User: The target is the MAT homeobox alpha 2 protein from Suhomyces, possibly just one domain: MTNLLEFLNYTESNLKISSEKAKTYPNIDWEEIRLQIEGVFENLENYLFNKVLLDEEENQTLQQILSLVALIKYVCEERLHQIQAYKVSVDEFNFDFKNPKGNRFSNEQVQIMAEWYNVNIEHPYLNTSSMEDLRIRTGLTRVQVRDWMSYKRRKQKSKFISNELESYFTNN

The starting binder is a nanobody, numbered sequentially rather than by an antibody scheme: EVQLVESGGGLVQAGGSLRLSCVASGIPLDKLLPAWYRQPPGNERDWVATILFGRTKYADSVKGRFTVSRDNAKNTLYLQMNSLEPEDTATYYCWDRLYNIWGQGTLVTVSS

Modelled complex:
């Protein structure tokens, strides 16, 4: 790193990319984002540890960097809230399977889908043939079978974020 | 007209504790990059502690004894100083890097 302005410009560019990934990518690597942000702060402290005055351009770029970090944390918090809200909605959907309109799945229906999922654990995605097989065997609609599989996959994926990493984005 | 005002200094016996405050006015504290410095009598100002978005860093001489924190609702930066030694005697300053603004300082005297 040859000078402070080059470091700041490089950092700003990388954080812009990360902010777009946080907004748009379906699978967020939370640890990667945390490590990037902590790396930015560590490098900033190393450059700014002593009494180094910033010229106007360096100050403006640093302000942009701080704004981008805040934006990334905000977007990550919103994505985590969406994930938690979806979990609540799915749990309420499962809780309401026996509502007056009669959509609670039987133990047999759940067992049939769970057995398929476990057999296909390495790639648990329905194709035309497996969808029709499960639909016929369960008596459920295609939408119901698809949604159950998507829910099951999401439950497994959501176990990948640690409590410490989750709190990093929600308690700041 | 951003201002920083330190308070909480005083005379304390070795081994004692003090908590310094730095109140920011004119701008929210979360838009500043604040740090604590100190100037021992007859010496240059030395860096003490920095807090940046919840991350803290300390000079080796104060690690484990001093804690920096902030309260954005009160627009105040704090320095909790424990296990004070006579070598900690100094005027303590709050400084903001973005605006290069210093407070007036608060004197801490640690007696043997």
């Amino acid at each position: 790193m040859t000078n402070l302005l080059e470091f700041l410009n490089y950092t700003e560019s990388n954080l812009k990319i990360s902010s777009e990934k946080a907004k748009t990518y379906p699978n967020i690597d939370w640890e990667e984002i945390r490590l990037q942000i902590e790396g930015v702060f560590e490098n900033l402290e190393n450059y700014l540890f002593n009494k180094v005055l910033l010229d106007e351009e360096e100050n403006q770029t640093l302000q942009q960097i701080l704004s981008l970090v805040a934006l990334i944390k905000y977007v990550c918090e919103e994505r985590l809230h969406q994930i938690q809200a979806y979990k609540v909605s799915v749990d309420e959907f499962n809780f309401d399977f026996k509502n007056p309109k009669g959509n609670r799945f039987s133990n047999e229906q759940v067992q049939i889908m769970a057995e398929w999922y476990n057999v296909n654990i390495e790639h648990p995605y329905l194709n035309t043939s497996s969808m029709e097989d499960l639909r016929i065997r369960t008596g459920l609609t295609r939408v119901q079978v698809r949604d159950w599989m998507s829910y099951k996959r999401r439950k497994q994926k959501s176990k990948f974020i640690s409590n410490e990493l989750e709190s990093y984005f929600t308690n700041n | 007209e951003v201002q920083l005002v330190e308070s909480g200094g005083g005379l304390v016996q070795a081994g004692g504790s003090l908590r310094l405050s730095c109140v920011a006015s004119g701008i929210p504290l979360d838009k500043l990059l604040p740090a604590w410095y100190r100037q021992p009598p007859g010496n240059e100002r030395d860096w003490v502690a920095t807090i940046l978005f919840g991350r803290t860093k300390y000079a080796d001489s104060v690690k484990g004894r001093f804690t920096v924190s902030r309260d954005n609702a009160k627009n105040t930066l704090y320095l909790q100083m424990n296990s004070l030694e006579p070598e900690d005697t100094a005027t303590y300053y709050c400084w903001d890097r973005l605006y290069n603004i210093w407070g007036q300082g608060t004197l801490v005297t640690v007696s043997s």

Where is the site?

Reply: It spans the target's helical stretches from I37 to L48 and N59 to K73, the loop from K51 to L54, and Y168. All structures and binding outcomes here are computed, and none comes from an experiment. Swaps are in the binder, and the residues they touch are the target's.

User: What does the first trial, F53D in CDR2, do?

Reply: F53 has no contacts to assign, since the starting design cannot be placed reliably. With the swap, the modelled interface improves. D53 rests against F41 and forms a salt bridge with K73, which probably helps anchor the loop. This becomes the running best.

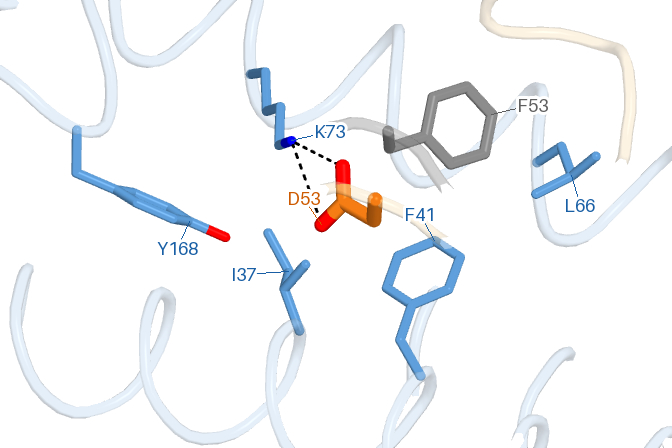
F53D near target F41 and K73, with the old side chain gray, the new one orange and target residues blue. The close-ups each come from a single predicted structure, whose polar contacts are dashed; the description keeps to bonds found in a majority of the models.

User: What about D53Y with R97D?

Reply: D53 pairs with K73, while R97 in CDR3 hydrogen-bonds to the backbone of L48 and V52 and lies against L48, K51 and L54. The modelled interface deteriorates sharply, leaving no dependable pose. Both sets of polar bonds are at stake, so neither swap can be singled out.

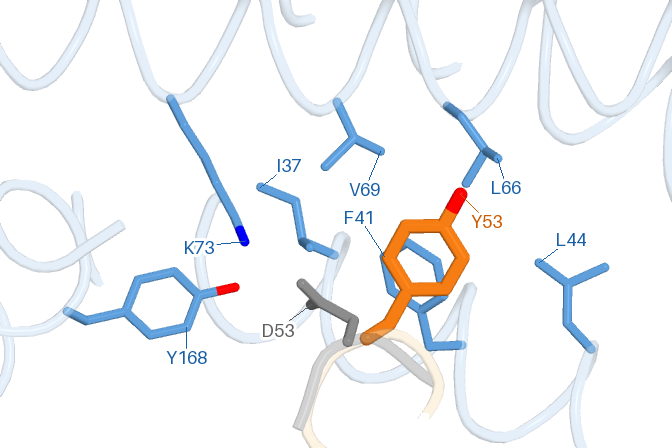
D53Y overlaid on the earlier pose, near target F41 and K73.

User: And L33K with L98I?

Reply: L33 in CDR1 touches L62 and L66. L98 in CDR3 touches L62 and Q63, and its backbone hydrogen-bonds to N59. The pair makes the modelled interface deteriorate badly, with no settled placement. A charge among leucines could be costly, as could isoleucine's different branching.

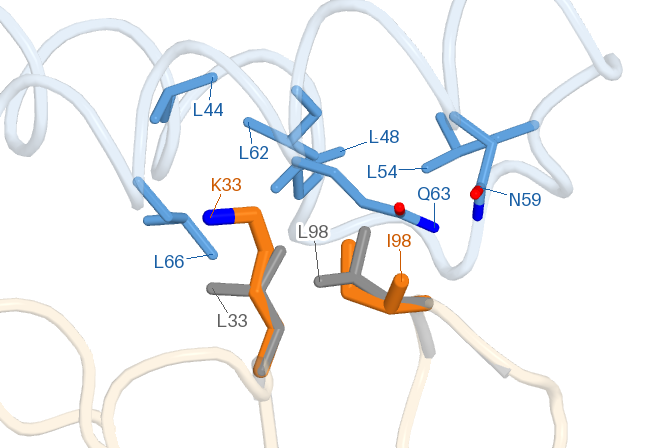
L33K and L98I overlaid on the earlier pose, near target L62, Q63 and L66.

User: How does Y99N fare?

Reply: Y99 in CDR3 only grazes Q63. The modelled interface deteriorates. N99 still grazes Q63 and binder N100 gains contact with L53, but binder R97 loses its V52 bond and L54 contact, and binder K57 leaves F49. The tyrosine may help hold CDR3 in shape.

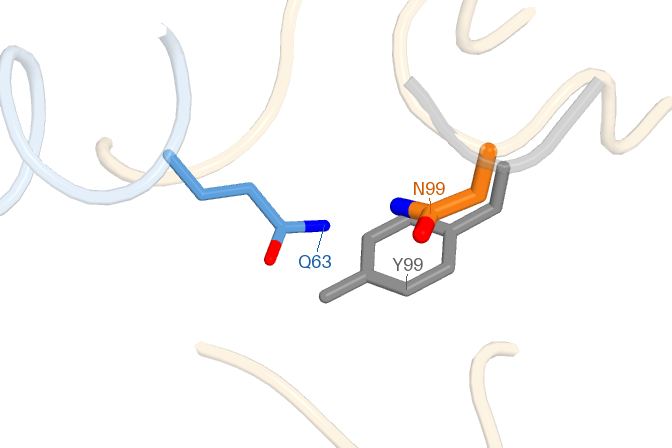
Y99N beside target Q63.

User: What happens with K31L?

Reply: K31 in CDR1 just brushes L66 and S67. Here the modelled interface improves. L31 settles against L66, although binder K57 loses a salt bridge with E45. Leucine probably suits this nonpolar surface better than lysine. The running best now carries F53D and K31L.

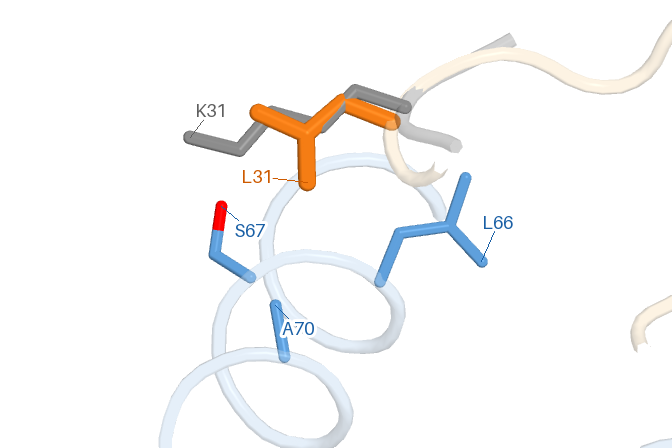
K31L near target L66, S67 and A70.

User: And N100Y?

Reply: N100 in CDR3 makes only faint contact with L53. The modelled interface deteriorates greatly, and no reliable pose remains. So marginal a contact does not explain this, though the ring might crowd the loop.

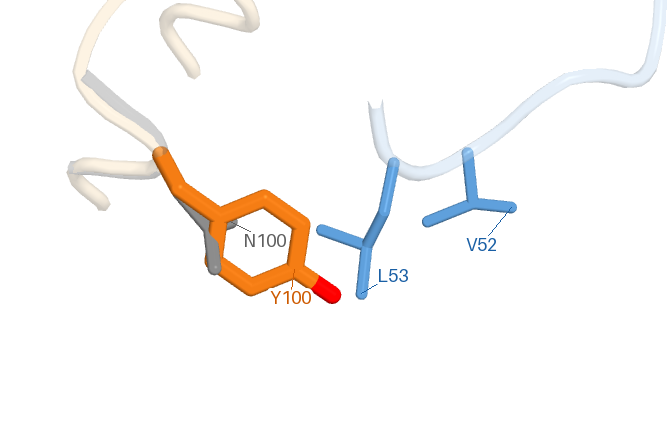
N100Y overlaid on the earlier pose, near target V52 and L53.

User: What does R97S do?

Reply: In the running best, R97 hydrogen-bonds to the backbone of L48 and K51 and lies against L48 and L54. The modelled interface deteriorates steeply, without a credible pose. Serine presumably lacks the reach and the multiple hydrogen-bond donors that arginine offers those carbonyls.

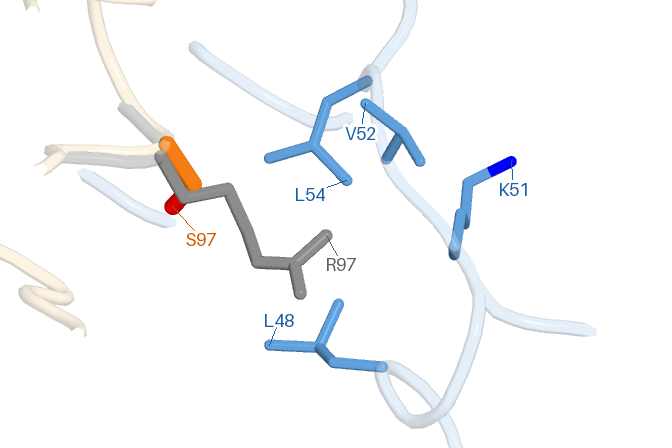
R97S overlaid on the earlier pose, near target L48, K51 and L54.

User: How about L52R with R55E, both in CDR2?

Reply: L52 sits against F41, L44 and E45. R55 touches F41 and E42 and forms a salt bridge with E45. Together they make the modelled interface deteriorate severely, and the placement becomes uncertain. Arginine may fit poorly beside F41 and L44, or glutamate may repel E42 and E45.

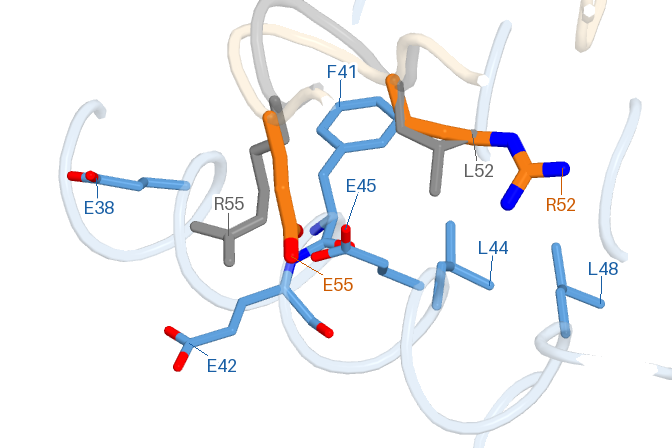
L52R and R55E overlaid on the earlier pose, near target F41, E42, L44 and E45.

User: And R97F?

Reply: This replaces the arginine bonded to the L48 and K51 backbone. The modelled interface deteriorates. The binder adopts a different pose, with F97 against Q82, Y86, G102 and N103 and a backbone-to-backbone hydrogen bond to N103. A phenyl ring cannot donate arginine's bonds, which may explain the move.

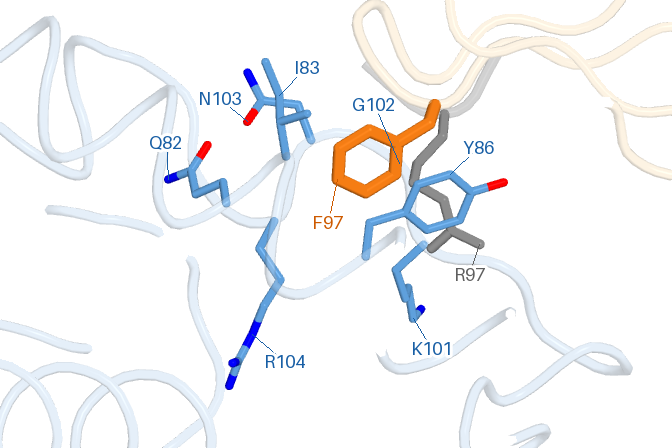
R97F near target Q82, Y86, G102 and N103, with the old binder overlaid on the new pose.

User: What comes of D30S with D53F?

Reply: D30 in CDR1 skims L66, and D53 touches F41 and pairs with K73. The modelled interface deteriorates by a wide margin, and the pose shifts. S30 has no lasting contact, while F53 touches F41, L44, E45 and L66. Binder L52, R55 and K57 lose contact with L44, E42 and E45, respectively. Losing the salt bridge is a plausible cause, though D30S may contribute.

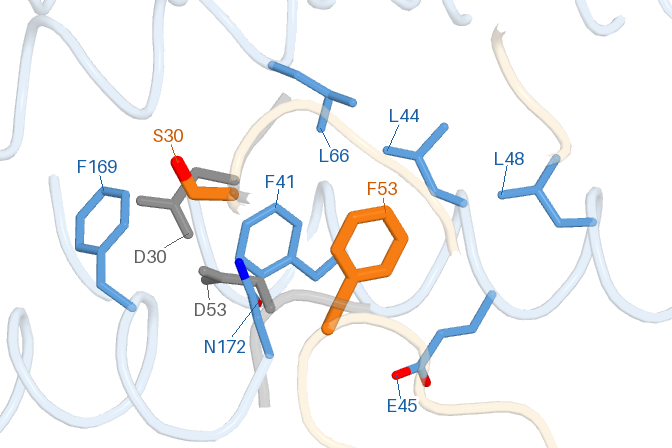
D30S and D53F near target F41, L44, E45 and L66.

User: What about L98F?

Reply: L98 touches L62 and Q63, with a backbone bond to N59. A large deterioration of the modelled interface follows. F98 touches N59, L62, Q63 and L66, but the hydrogen bond is gone. The bulkier ring may push the backbone out of position.

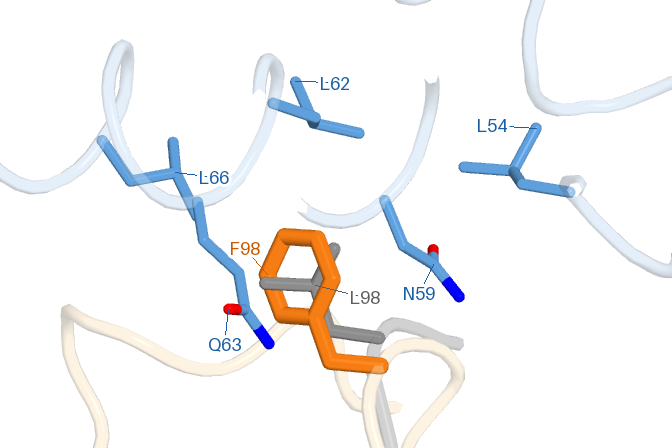
L98F near target N59, L62, Q63 and L66.

User: And D30E with L98E?

Reply: D30 skims L66, while L98 meets N59, L62 and Q63. The modelled interface deteriorates heavily, and no trustworthy pose emerges. Burying a charge against L62 is the likelier problem, but the two effects are not separated.

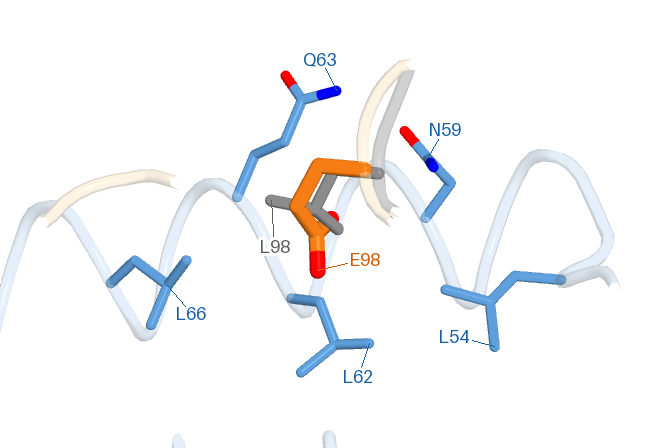
L98E overlaid on the earlier pose, near target N59, L62 and Q63.

User: How does Y99L fare?

Reply: Y99 has only its glancing contact with Q63. The modelled interface deteriorates drastically, with no dependable placement. Direct contacts do not explain it, but both leucine and asparagine fall short, consistent with tyrosine supporting the loop.

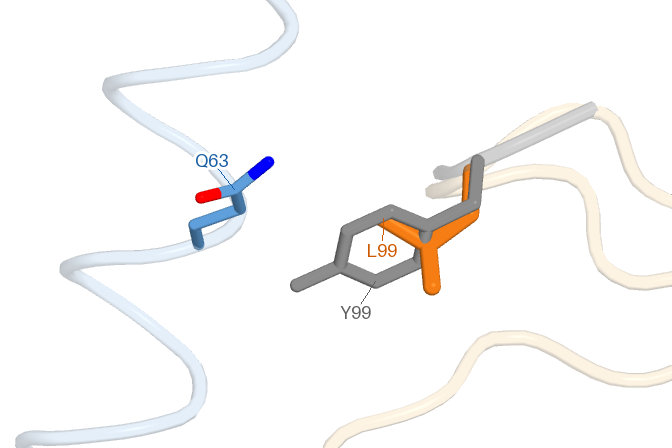
Y99L overlaid on the earlier pose, beside target Q63.

User: What does D53T do?

Reply: D53 rests on F41 and pairs with K73. With threonine, the modelled interface deteriorates strongly. T53 keeps the F41 contact but has no salt bridge, and binder R55 loses touch with F41. Since this swap comes alone, it suggests that the negative charge matters beyond small size or polarity.

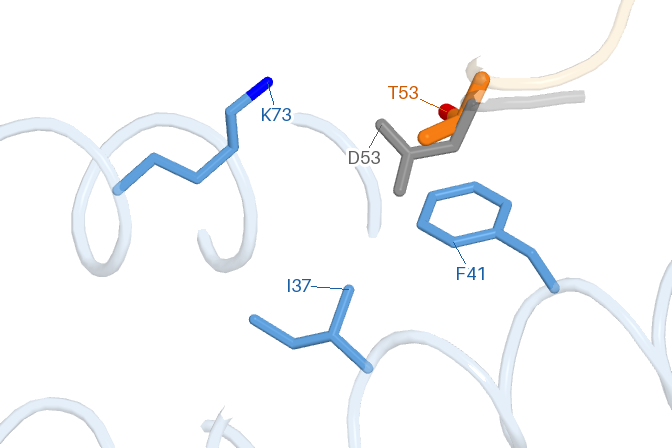
D53T near target I37, F41 and K73.

User: And L52A?

Reply: L52 lies against F41, L44 and E45. The modelled interface deteriorates sharply, and the binder has no reliable pose. Alanine is probably too small to fill the nonpolar space that leucine covers.

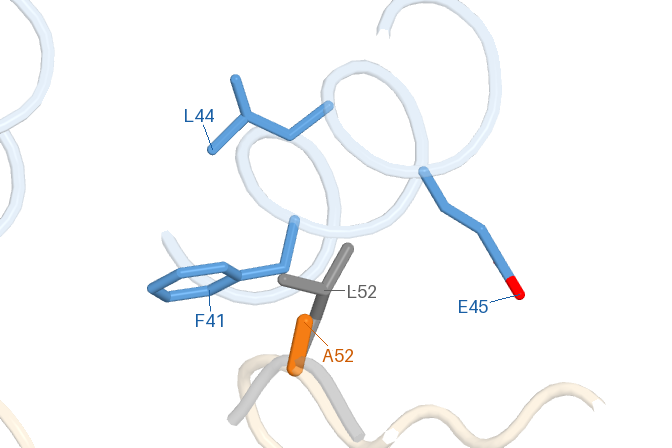
L52A overlaid on the earlier pose, near target F41, L44 and E45.

User: What about R97L?

Reply: R97 both bonds to the L48 and K51 backbone and touches L48 and L54. Under this swap the modelled interface deteriorates severely, leaving the placement unresolved. Leucine offers nonpolar surface but no side-chain hydrogen bonds, so packing alone seems insufficient.

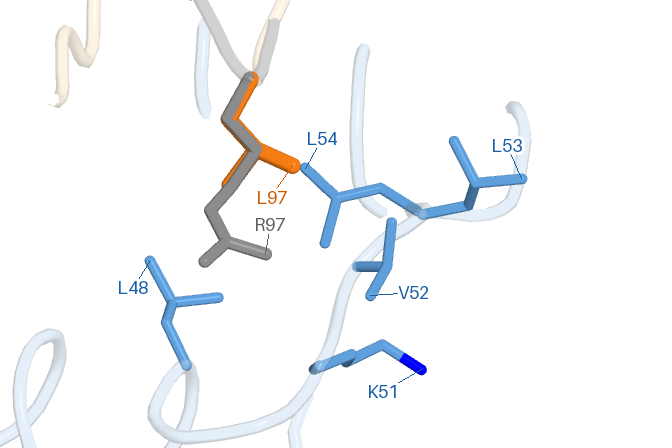
R97L overlaid on the earlier pose, near target L48, K51 and L54.

User: And D30T with R55L?

Reply: D30 skims L66, while R55 touches F41 and E42 and pairs with E45. The modelled interface improves. T30 still only skims L66, and L55 lies against E42 and E45 without a salt bridge. Leucine may fit well along the glutamates' carbon chains, or removing the charge at binder position 30 may help. Neither swap is tested alone, and both join the running best.

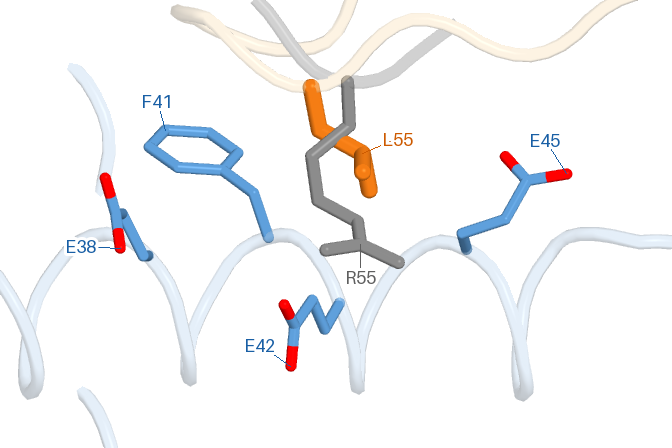
R55L near target F41, E42 and E45.

User: Which design is best overall?

Reply: The one carrying D30T, K31L, F53D and R55L. Its modelled interface improves greatly over the start, though the prediction is only moderately confident.

Its sequence is: EVQLVESGGGLVQAGGSLRLSCVASGIPLTLLLPAWYRQPPGNERDWVATILDGLTKYADSVKGRFTVSRDNAKNTLYLQMNSLEPEDTATYYCWDRLYNIWGQGTLVTVSS

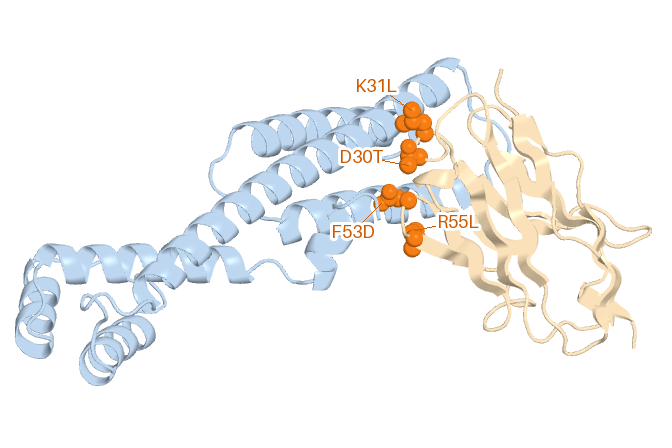
The whole final complex, with the target pale blue, the binder pale orange and side chains that differ from the start as orange spheres.

User: What does this target want from a binder?

Reply: The predictions favor two polar anchors: aspartate at binder position 53, paired with target K73, and arginine at 97, bonded to the target's L48 and K51 backbone. They also favor leucines at binder positions 31, 33 and 98 over the target's L62 and L66 patch, with the backbone of 98 bonded to N59, and leucine at 52 against F41. Binder L55 and K57 lie along target E45, where a salt bridge appears dispensable. Support for binder L33, L55 and T30 comes only from paired swaps.

The predictions argue against replacing either anchor, shrinking binder L52 or enlarging L98 and, less certainly, against putting charges on the nonpolar patches. They also favor keeping binder Y99 and N100, even though both hardly touch the target.